# Mutating a nanobody against a predicted acetyltransferase

The target was a predicted acetyltransferase from Bacillota.

Target sequence: MIELKELSLDDKAKIYDMLHEIGPGENGFENRGYYVDNINFQDYLLGNIEMSKGVNLNPKLVPQTIYWLYMDNQPVGIGKIRDYLNCNLMISGGHIGYCIRPSKRGYGYGNTILLELLKKAKEKNITKVLITCRDYNIPSRKVIEKNGGKFQDINDHICRYWIDNL

Starting nanobody, numbered sequentially rather than by an antibody scheme: QVQLVESGGGLVQAGGSLRLSCAASGFPVSSAVVYWYRQAPGKEREWVAAILRNGNLTEYADSVKGRFTISRDNAKNTVYLQMNSLKPEDTAVYYCYVKLKDRYWGQGTQVTVSA

In silico complex, binder last:
Amino acid sequence: MIELKELSLDDKAKIYDMLHEIGPGENGFENRGYYVDNINFQDYLLGNIEMSKGVNLNPKLVPQTIYWLYMDNQPVGIGKIRDYLNCNLMISGGHIGYCIRPSKRGYGYGNTILLELLKKAKEKNITKVLITCRDYNIPSRKVIEKNGGKFQDINDHICRYWIDNL
Amino acid sequence: QVQLVESGGGLVQAGGSLRLSCAASGFPVSSAVVYWYRQAPGKEREWVAAILRNGNLTEYADSVKGRFTISRDNAKNTVYLQMNSLKPEDTAVYYCYVKLKDRYWGQGTQVTVSA
């Protein structure tokens, strides 16, 4: 059973374990959850809920919502949706970022999480979606292209793709 | 001295309602995120609801959405949990909680929902 769940204060040890398996980040995906211990996990969740609502948000940032992809009640990946683009996100990051936990790679979950994130983005009225990845990240480029990504350019090893999300 | 004192628990029939209060002292409730947690016998303490520090934005556990409402009265320095359509599964000790510099828990108030 596939489910994309929004980060909530209900999130528990399975999410914590996935965040620590993912590590600090790779290929342009940043995982601040890696640096959080059990004592501060609730603060991590709250901070991201506040960010998703734009509460006390640093002016350099935009509202961002974190999602977890579950397969058969097991978390397999993390996704991010940004409500709009600022100058930095136009260059790198875009509207959608995602990462599949290492132990669950090779099962097509990258395609799955992007499809589910696009559905959530449509609910947010994000109908033209920017996605970026490193040029050498061939698996991510293939996933983006398979989901209708139209190549824009490469600058400083960052590919930009646009998806019409009507 | 930071203190949280819950009240308003009791015995209620399924489908009924209760309103819990969390009277706070030592800090203004308007400046903190205030949480409700609950703990049923033999189970881990679980989060129920939160009211965020800016405005009256609220968050709820899936098990209570649409039935419970968290609110606050800044003049009384009190946070409330209105619990409607209560089920036997809601039976627990209910705690209010804040994290300031340190973590503070109330003593809890018992809610018992009979079938």

All structures here were computed, so every effect on binding is a prediction rather than a measurement.

## 1. p.Val33Thr, p.Tyr35Val and p.Lys99Arg

In the starting nanobody, the first template, CDR1 residues Val33 and Tyr35 rested against target Leu46 and Leu9, respectively, while Lys99 in CDR3 formed a salt bridge with target Asp43. With these three mutations, the binder was predicted to bind more readily, and the mutant became the template.

Thr33 kept the Leu46 contact and added a hydrogen bond to target Glu50, Val35 lay against Leu46, and Arg99 preserved the salt bridge. Elsewhere, binder Tyr97 gained a hydrogen bond to Asp43, and binder Arg53 reached target Val55 and Asn56 as binder Asn54 left Val55. The added hydrogen bonds plausibly helped, though no single mutation could be credited.

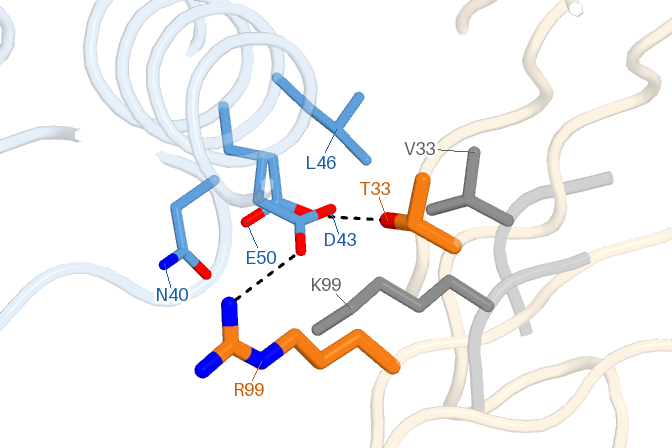
Close-up of p.Val33Thr and p.Lys99Arg, with old side chains gray, new ones orange, and target Asn40, Asp43, Leu46 and Glu50 blue. Throughout, dashed lines are the polar contacts of just the one model drawn; the text follows the consensus of the predictions, so the two can differ.

## 2. p.Pro28Thr

Pro28 in CDR1 had no lasting contact with the target. The mutant's affinity was estimated to be close to that of the template, which was kept. Threonine found no steady partner either, suggesting that this position lay outside the interface.

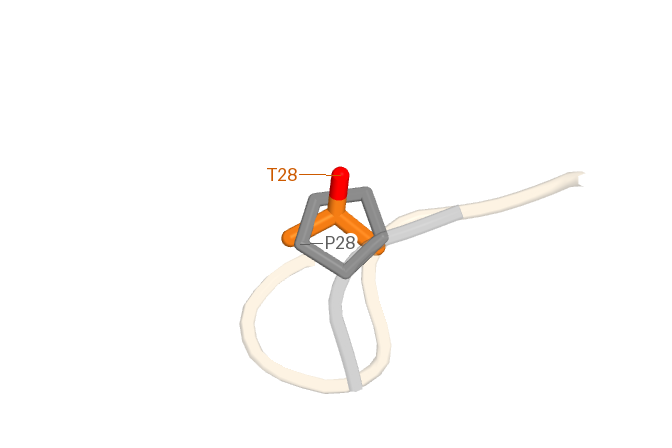
The p.Pro28Thr site, with no target residue near enough to draw.

## 3. p.Tyr97His

Tyr97 in CDR3 was hydrogen-bonded to target Asp43. The predicted consequence of p.Tyr97His was weakened binding, so the template stood. Histidine only grazed Asp43, probably because it could not match the reach of the tyrosine hydroxyl.

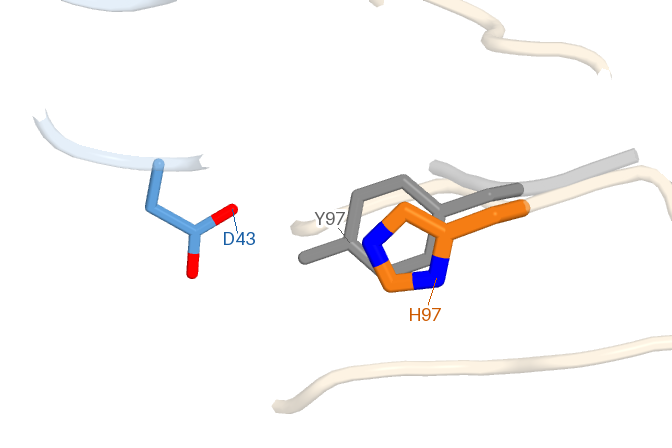
The p.Tyr97His mutation beside target Asp43.

## 4. p.Leu57Phe, p.Tyr97Phe and p.Arg103Trp

Leu57 in CDR2 leaned on target Lys53. In CDR3, Tyr97 hydrogen-bonded to target Asp43, while Arg103 made a salt bridge to that aspartate and a hydrogen bond to target Asn40. Carrying these mutations, the binder was expected to bind far less readily, and they were dropped.

The mutant could not be placed reliably on the target. Removing a hydroxyl and a positive charge from around Asp43 was a plausible cause, although the added aromatic bulk could also have mattered.

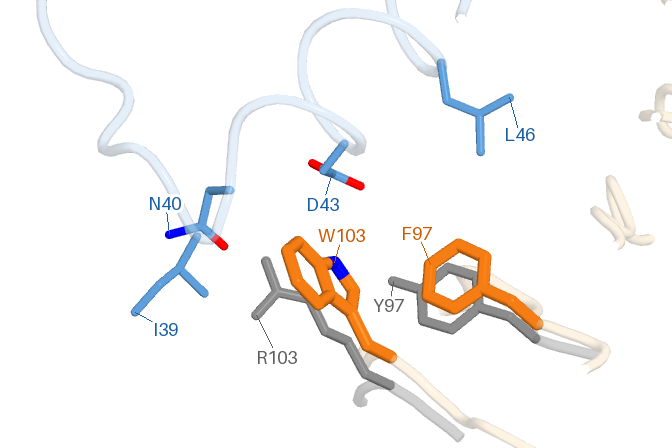
The p.Arg103Trp and p.Tyr97Phe mutations with target Ile39, Asn40, Asp43 and Leu46.

## 5. p.Leu52Glu and p.Arg103Tyr

Leu52 in CDR2 touched target Lys53, and binder Arg103 engaged target Asn40 and Asp43. This mutant's affinity was estimated to be far below the template's, and it was set aside.

No dependable binding geometry emerged. Together the mutations made the binder more negative opposite a helix bearing target Asp43 and Glu50, which probably disfavored association.

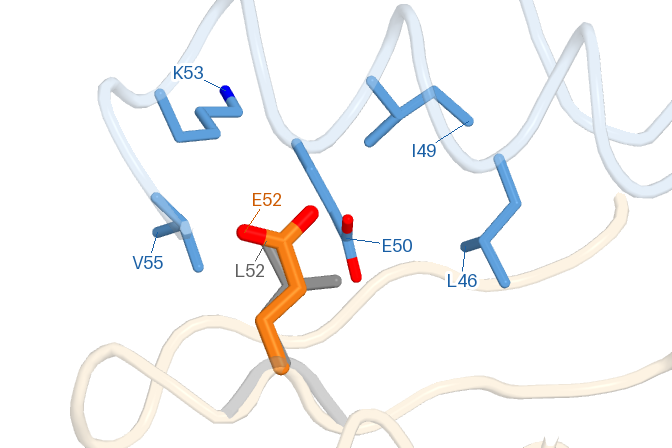
The p.Leu52Glu mutation, overlaid on the template's pose, with target Leu46, Ile49, Glu50, Lys53 and Val55.

## 6. p.Arg53His

Arg53 in CDR2 formed a salt bridge with target Glu50 and lay along target loop residues Val55 and Asn56. The computed consequence was weaker binding, so arginine stayed.

His53 kept both loop contacts and added a hydrogen bond to Asn56, but lost the salt bridge. That bond from a shorter, mostly neutral side chain apparently could not replace the charge pair.

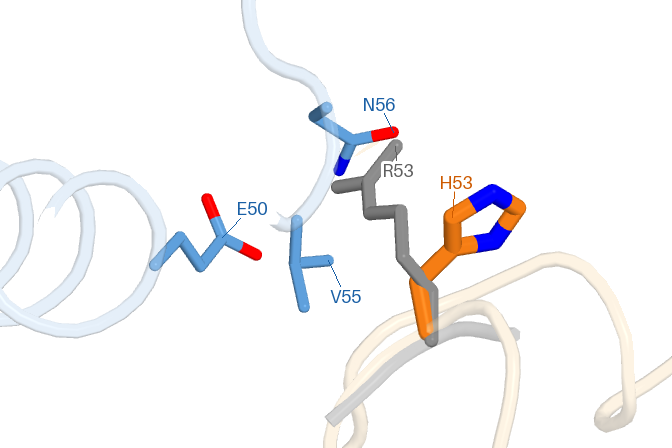
The p.Arg53His mutation near target Glu50, Val55 and Asn56.

## 7. p.Leu52Ile and p.Leu57Ala

Both of these CDR2 leucines sat against target Lys53. With the pair replaced, the binder was predicted to bind about as before, and the template was unchanged.

Ile52 and Ala57 each still touched Lys53. Modest nonpolar contact seemed sufficient here, with no strict need for leucine.

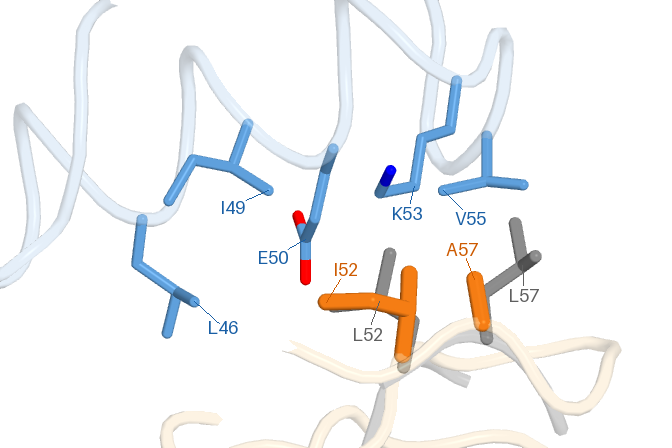
The p.Leu52Ile and p.Leu57Ala mutations with target Leu46, Ile49, Glu50, Lys53 and Val55.

## 8. p.Glu59Leu

Glu59 in CDR2 contacted target Ile49 and formed a salt bridge with target Lys53. The p.Glu59Leu mutant's affinity was estimated to be higher than the template's, and it became the new template.

Leu59 kept the Ile49 contact and gave up the salt bridge. Leucine likely suited that hydrophobic neighbor better, since an exposed salt bridge may not repay the cost of partly stripping water from a carboxylate.

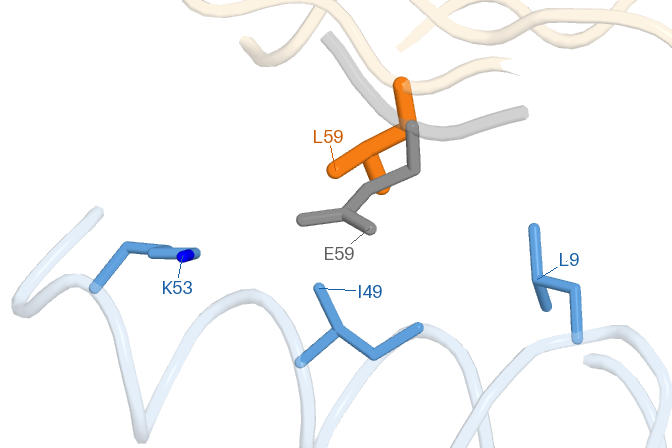
The p.Glu59Leu mutation among target Leu9, Ile49 and Lys53.

## 9. p.Val35Ala, p.Tyr97Asp and p.Arg99Gln

Binder Val35 only brushed target Leu46. In CDR3, Tyr97 hydrogen-bonded to target Asp43, while Arg99 paired with that aspartate and hydrogen-bonded to target Asn40. The predicted consequence was greatly weakened binding, and none of the mutations was kept.

The modeled complex was too uncertain to assign contacts. A likely problem was that Asp43 lost a positive partner while being offered another carboxylate.

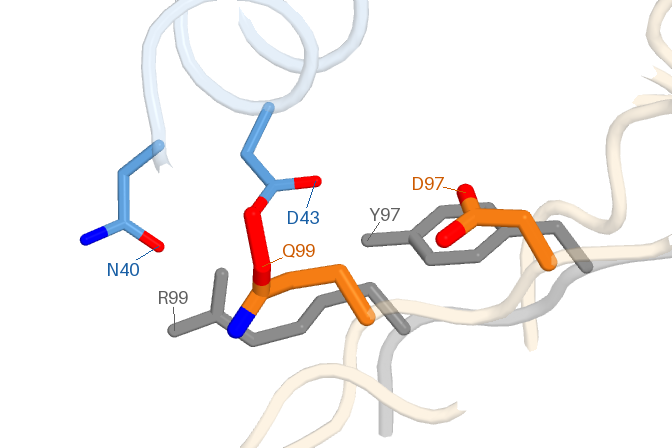
The p.Arg99Gln and p.Tyr97Asp mutations with target Asn40 and Asp43.

## 10. p.Val35Arg, p.Leu59Gly and p.Tyr97Phe

On the binder, Val35 skimmed target Leu46, Leu59 met target Ile49, and Tyr97 hydrogen-bonded to target Asp43. With all three changed, the binder was expected to bind much less readily, so the template remained.

There was no trustworthy pose to inspect. Crowding a charged arginine beside the target's leucines, removing the side chain facing Ile49, and deleting the tyrosine hydroxyl could each have contributed.

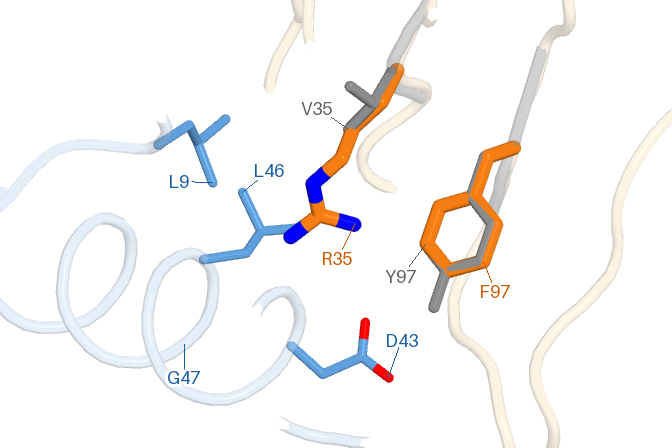
The p.Val35Arg and p.Tyr97Phe mutations, overlaid on the template's pose, with target Leu9, Asp43, Leu46 and Gly47.

## 11. p.Arg103Glu

Binder Arg103 now touched target Ile39, hydrogen-bonded to Asn40 and formed a salt bridge with Asp43. The mutant's estimated affinity was far lower than the template's, and arginine was retained.

No reliable complex was obtained. Because this mutation came alone, it showed that position 103 itself was sensitive, most likely because glutamate turned attraction to Asp43 into repulsion.

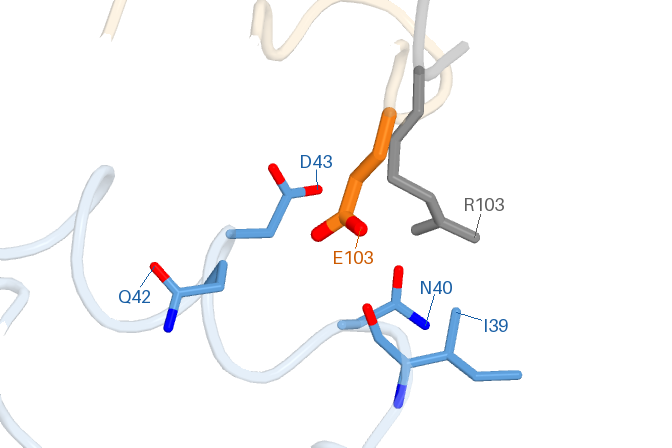
The p.Arg103Glu mutation with target Ile39, Asn40, Gln42 and Asp43.

## 12. p.Ser30Ile and p.Thr33Ser

In CDR1, Ser30 had no persistent target contact, while Thr33 touched target Leu46 and hydrogen-bonded to target Glu50. The computed consequence was strengthened binding, and both mutations entered the template.

Ser33 kept the hydrogen bond but lost the Leu46 contact, and Ile30 found no steady partner. Binder Tyr97 gained packing against target Asp43, while binder Leu52 eased away from target Lys53. The interface may have settled slightly differently, but the contacts did not clearly explain the gain or show which mutation supplied it.

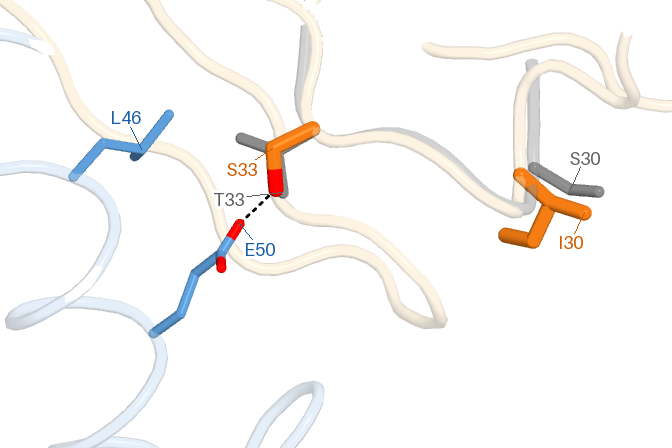
The p.Thr33Ser and p.Ser30Ile mutations with target Leu46 and Glu50.

## 13. p.Arg103Lys

In this template, Arg103 rested on target Ile39 and hydrogen-bonded to target Asn40. With lysine there, the binder was predicted to bind much as before, and the template was kept.

Lys103 hydrogen-bonded to Asn40 and the backbone of Ile39. Either long, positively charged donor seemed to serve.

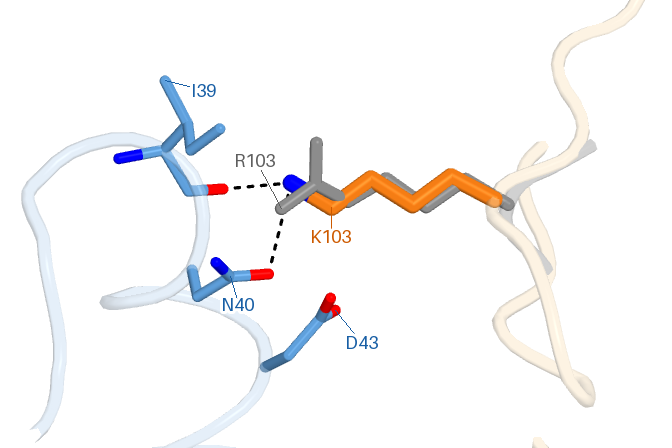
The p.Arg103Lys mutation beside target Ile39, Asn40 and Asp43.

## 14. p.Ser33Val

Binder Ser33 was hydrogen-bonded to target Glu50, and this mutation restored the starting residue. The mutant's affinity was estimated to be far lower than the template's, so serine stayed.

Val33 pressed against target Leu46 and Glu50 without the hydrogen bond, and binder Tyr97 lost its packing on target Asp43. Serine and threonine had both offered Glu50 a hydroxyl, whereas valine probably shielded the carboxylate from water without compensation.

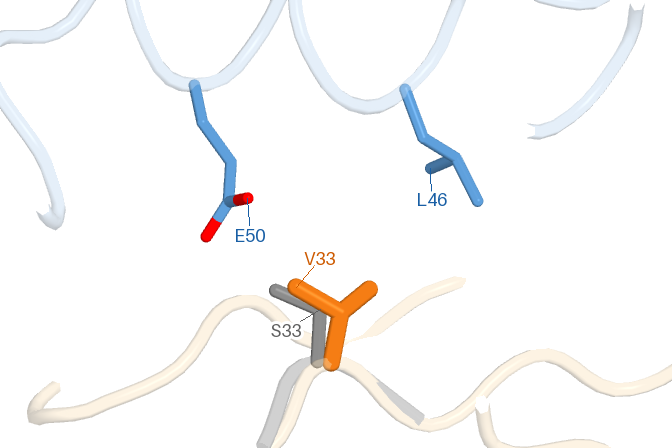
The p.Ser33Val mutation next to target Leu46 and Glu50.

## 15. p.Ala50Gly and p.Arg103Leu

Ala50 in CDR2 made only glancing contact with target Leu9, and binder Arg103 engaged target Ile39 and Asn40. The predicted consequence was weakened binding, and neither mutation was carried forward.

Gly50 had no stable contact, while Leu103 lay against target Asn40 and Asp43 without hydrogen bonding. Binder Val35 gained packing with target Leu9 and Leu46, as did binder Tyr37 with target Gln42, and binder Asp62 no longer sat near the like-charged target Asp10. However, binder Tyr97 lost its hold on Asp43. The lost polar contacts apparently outweighed the gains.

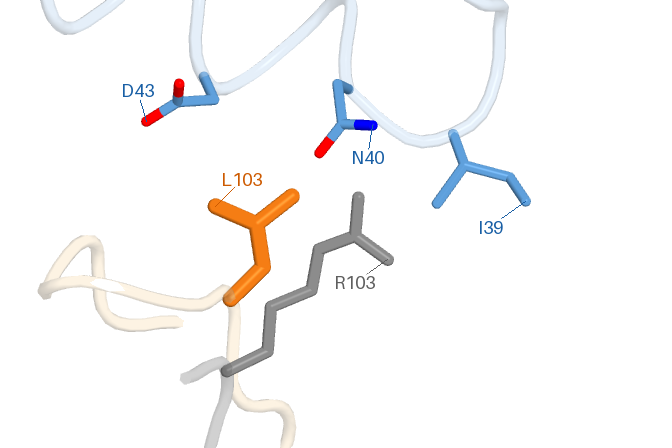
The p.Arg103Leu mutation with target Ile39, Asn40 and Asp43.

## 16. p.Val35Phe, p.Leu52Phe and p.Arg99Leu

Binder Val35 and Leu52 lightly touched target Leu46, with Leu52 also skimming target Ile49, Glu50 and Lys53. Binder Arg99 held target Asn40 and Asp43. Bearing these mutations, the binder was expected to bind far less readily, and the template stood.

Its position on the target was unresolved. Leucine could not reproduce arginine's hydrogen bond or salt bridge, and the two rings may have crowded the target helix.

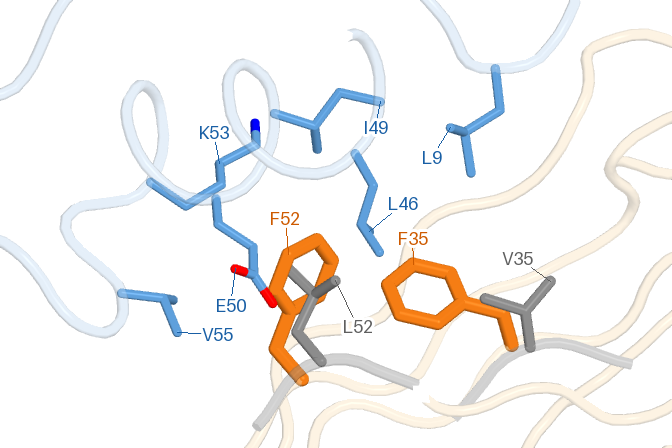
The p.Leu52Phe and p.Val35Phe mutations with target Leu9, Leu46, Ile49, Glu50, Lys53 and Val55.

## 17. p.Leu52Trp, p.Leu59Met and p.Arg103Phe

Binder Leu52 lay loosely along the target helix, Leu59 contacted target Ile49, and Arg103 met target Ile39 and Asn40. The mutant's affinity was estimated to be much lower than the template's, and it was discarded.

No convincing arrangement was found. Bulk at position 52 and the loss of a charged donor at 103 were reasonable suspects, but the three effects could not be separated.

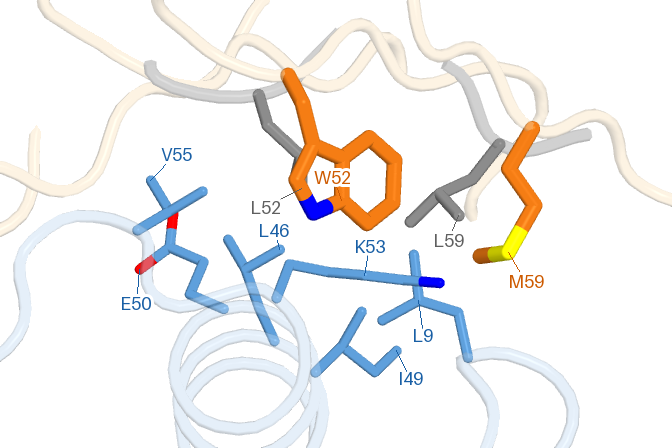
The p.Leu52Trp and p.Leu59Met mutations with target Leu9, Leu46, Ile49, Glu50, Lys53 and Val55.

## The final design and what the predictions favored

The best design was mutant 12, which differed from the start by p.Ser30Ile, p.Val33Ser, p.Tyr35Val, p.Glu59Leu and p.Lys99Arg. Its interface was modeled with confidence, and its predicted binding was far better than the starting nanobody's.

Final sequence: QVQLVESGGGLVQAGGSLRLSCAASGFPVISASVVWYRQAPGKEREWVAAILRNGNLTLYADSVKGRFTISRDNAKNTVYLQMNSLKPEDTAVYYCYVRLKDRYWGQGTQVTVSA

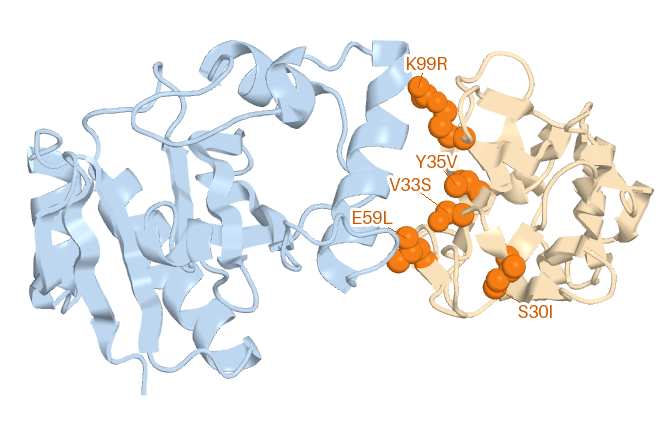
The whole final complex, with the target pale blue, the binder pale orange, and side chains that differ from the start as orange spheres.

The predictions favored hydrogen-bond donors and positive charges facing the target's acidic helix. Around target Asn40 and Asp43, that meant binder Tyr97, Arg99, and arginine or lysine at 103. Target Glu50 was best served by binder Arg53 and a small hydroxyl-bearing residue at 33.

Nonpolar contacts completed the modeled interface. Leucine was preferred to glutamate at binder position 59, against target Ile49, and aliphatic residues sufficed at 52 and 57. Framework Trp47 lay against target Leu9 and Asp10 and hydrogen-bonded to the latter, while binder Asp62 remained near that same negative charge. Neither binder residue was tested by mutation.

The predictions argued against valine at binder position 33, histidine at 53 or 97, and a negative charge at 103. Bulky replacements at 35 or 52 and uncharged ones at 99 or 103 also fared poorly, but they appeared only in combined mutants, so those warnings were less certain.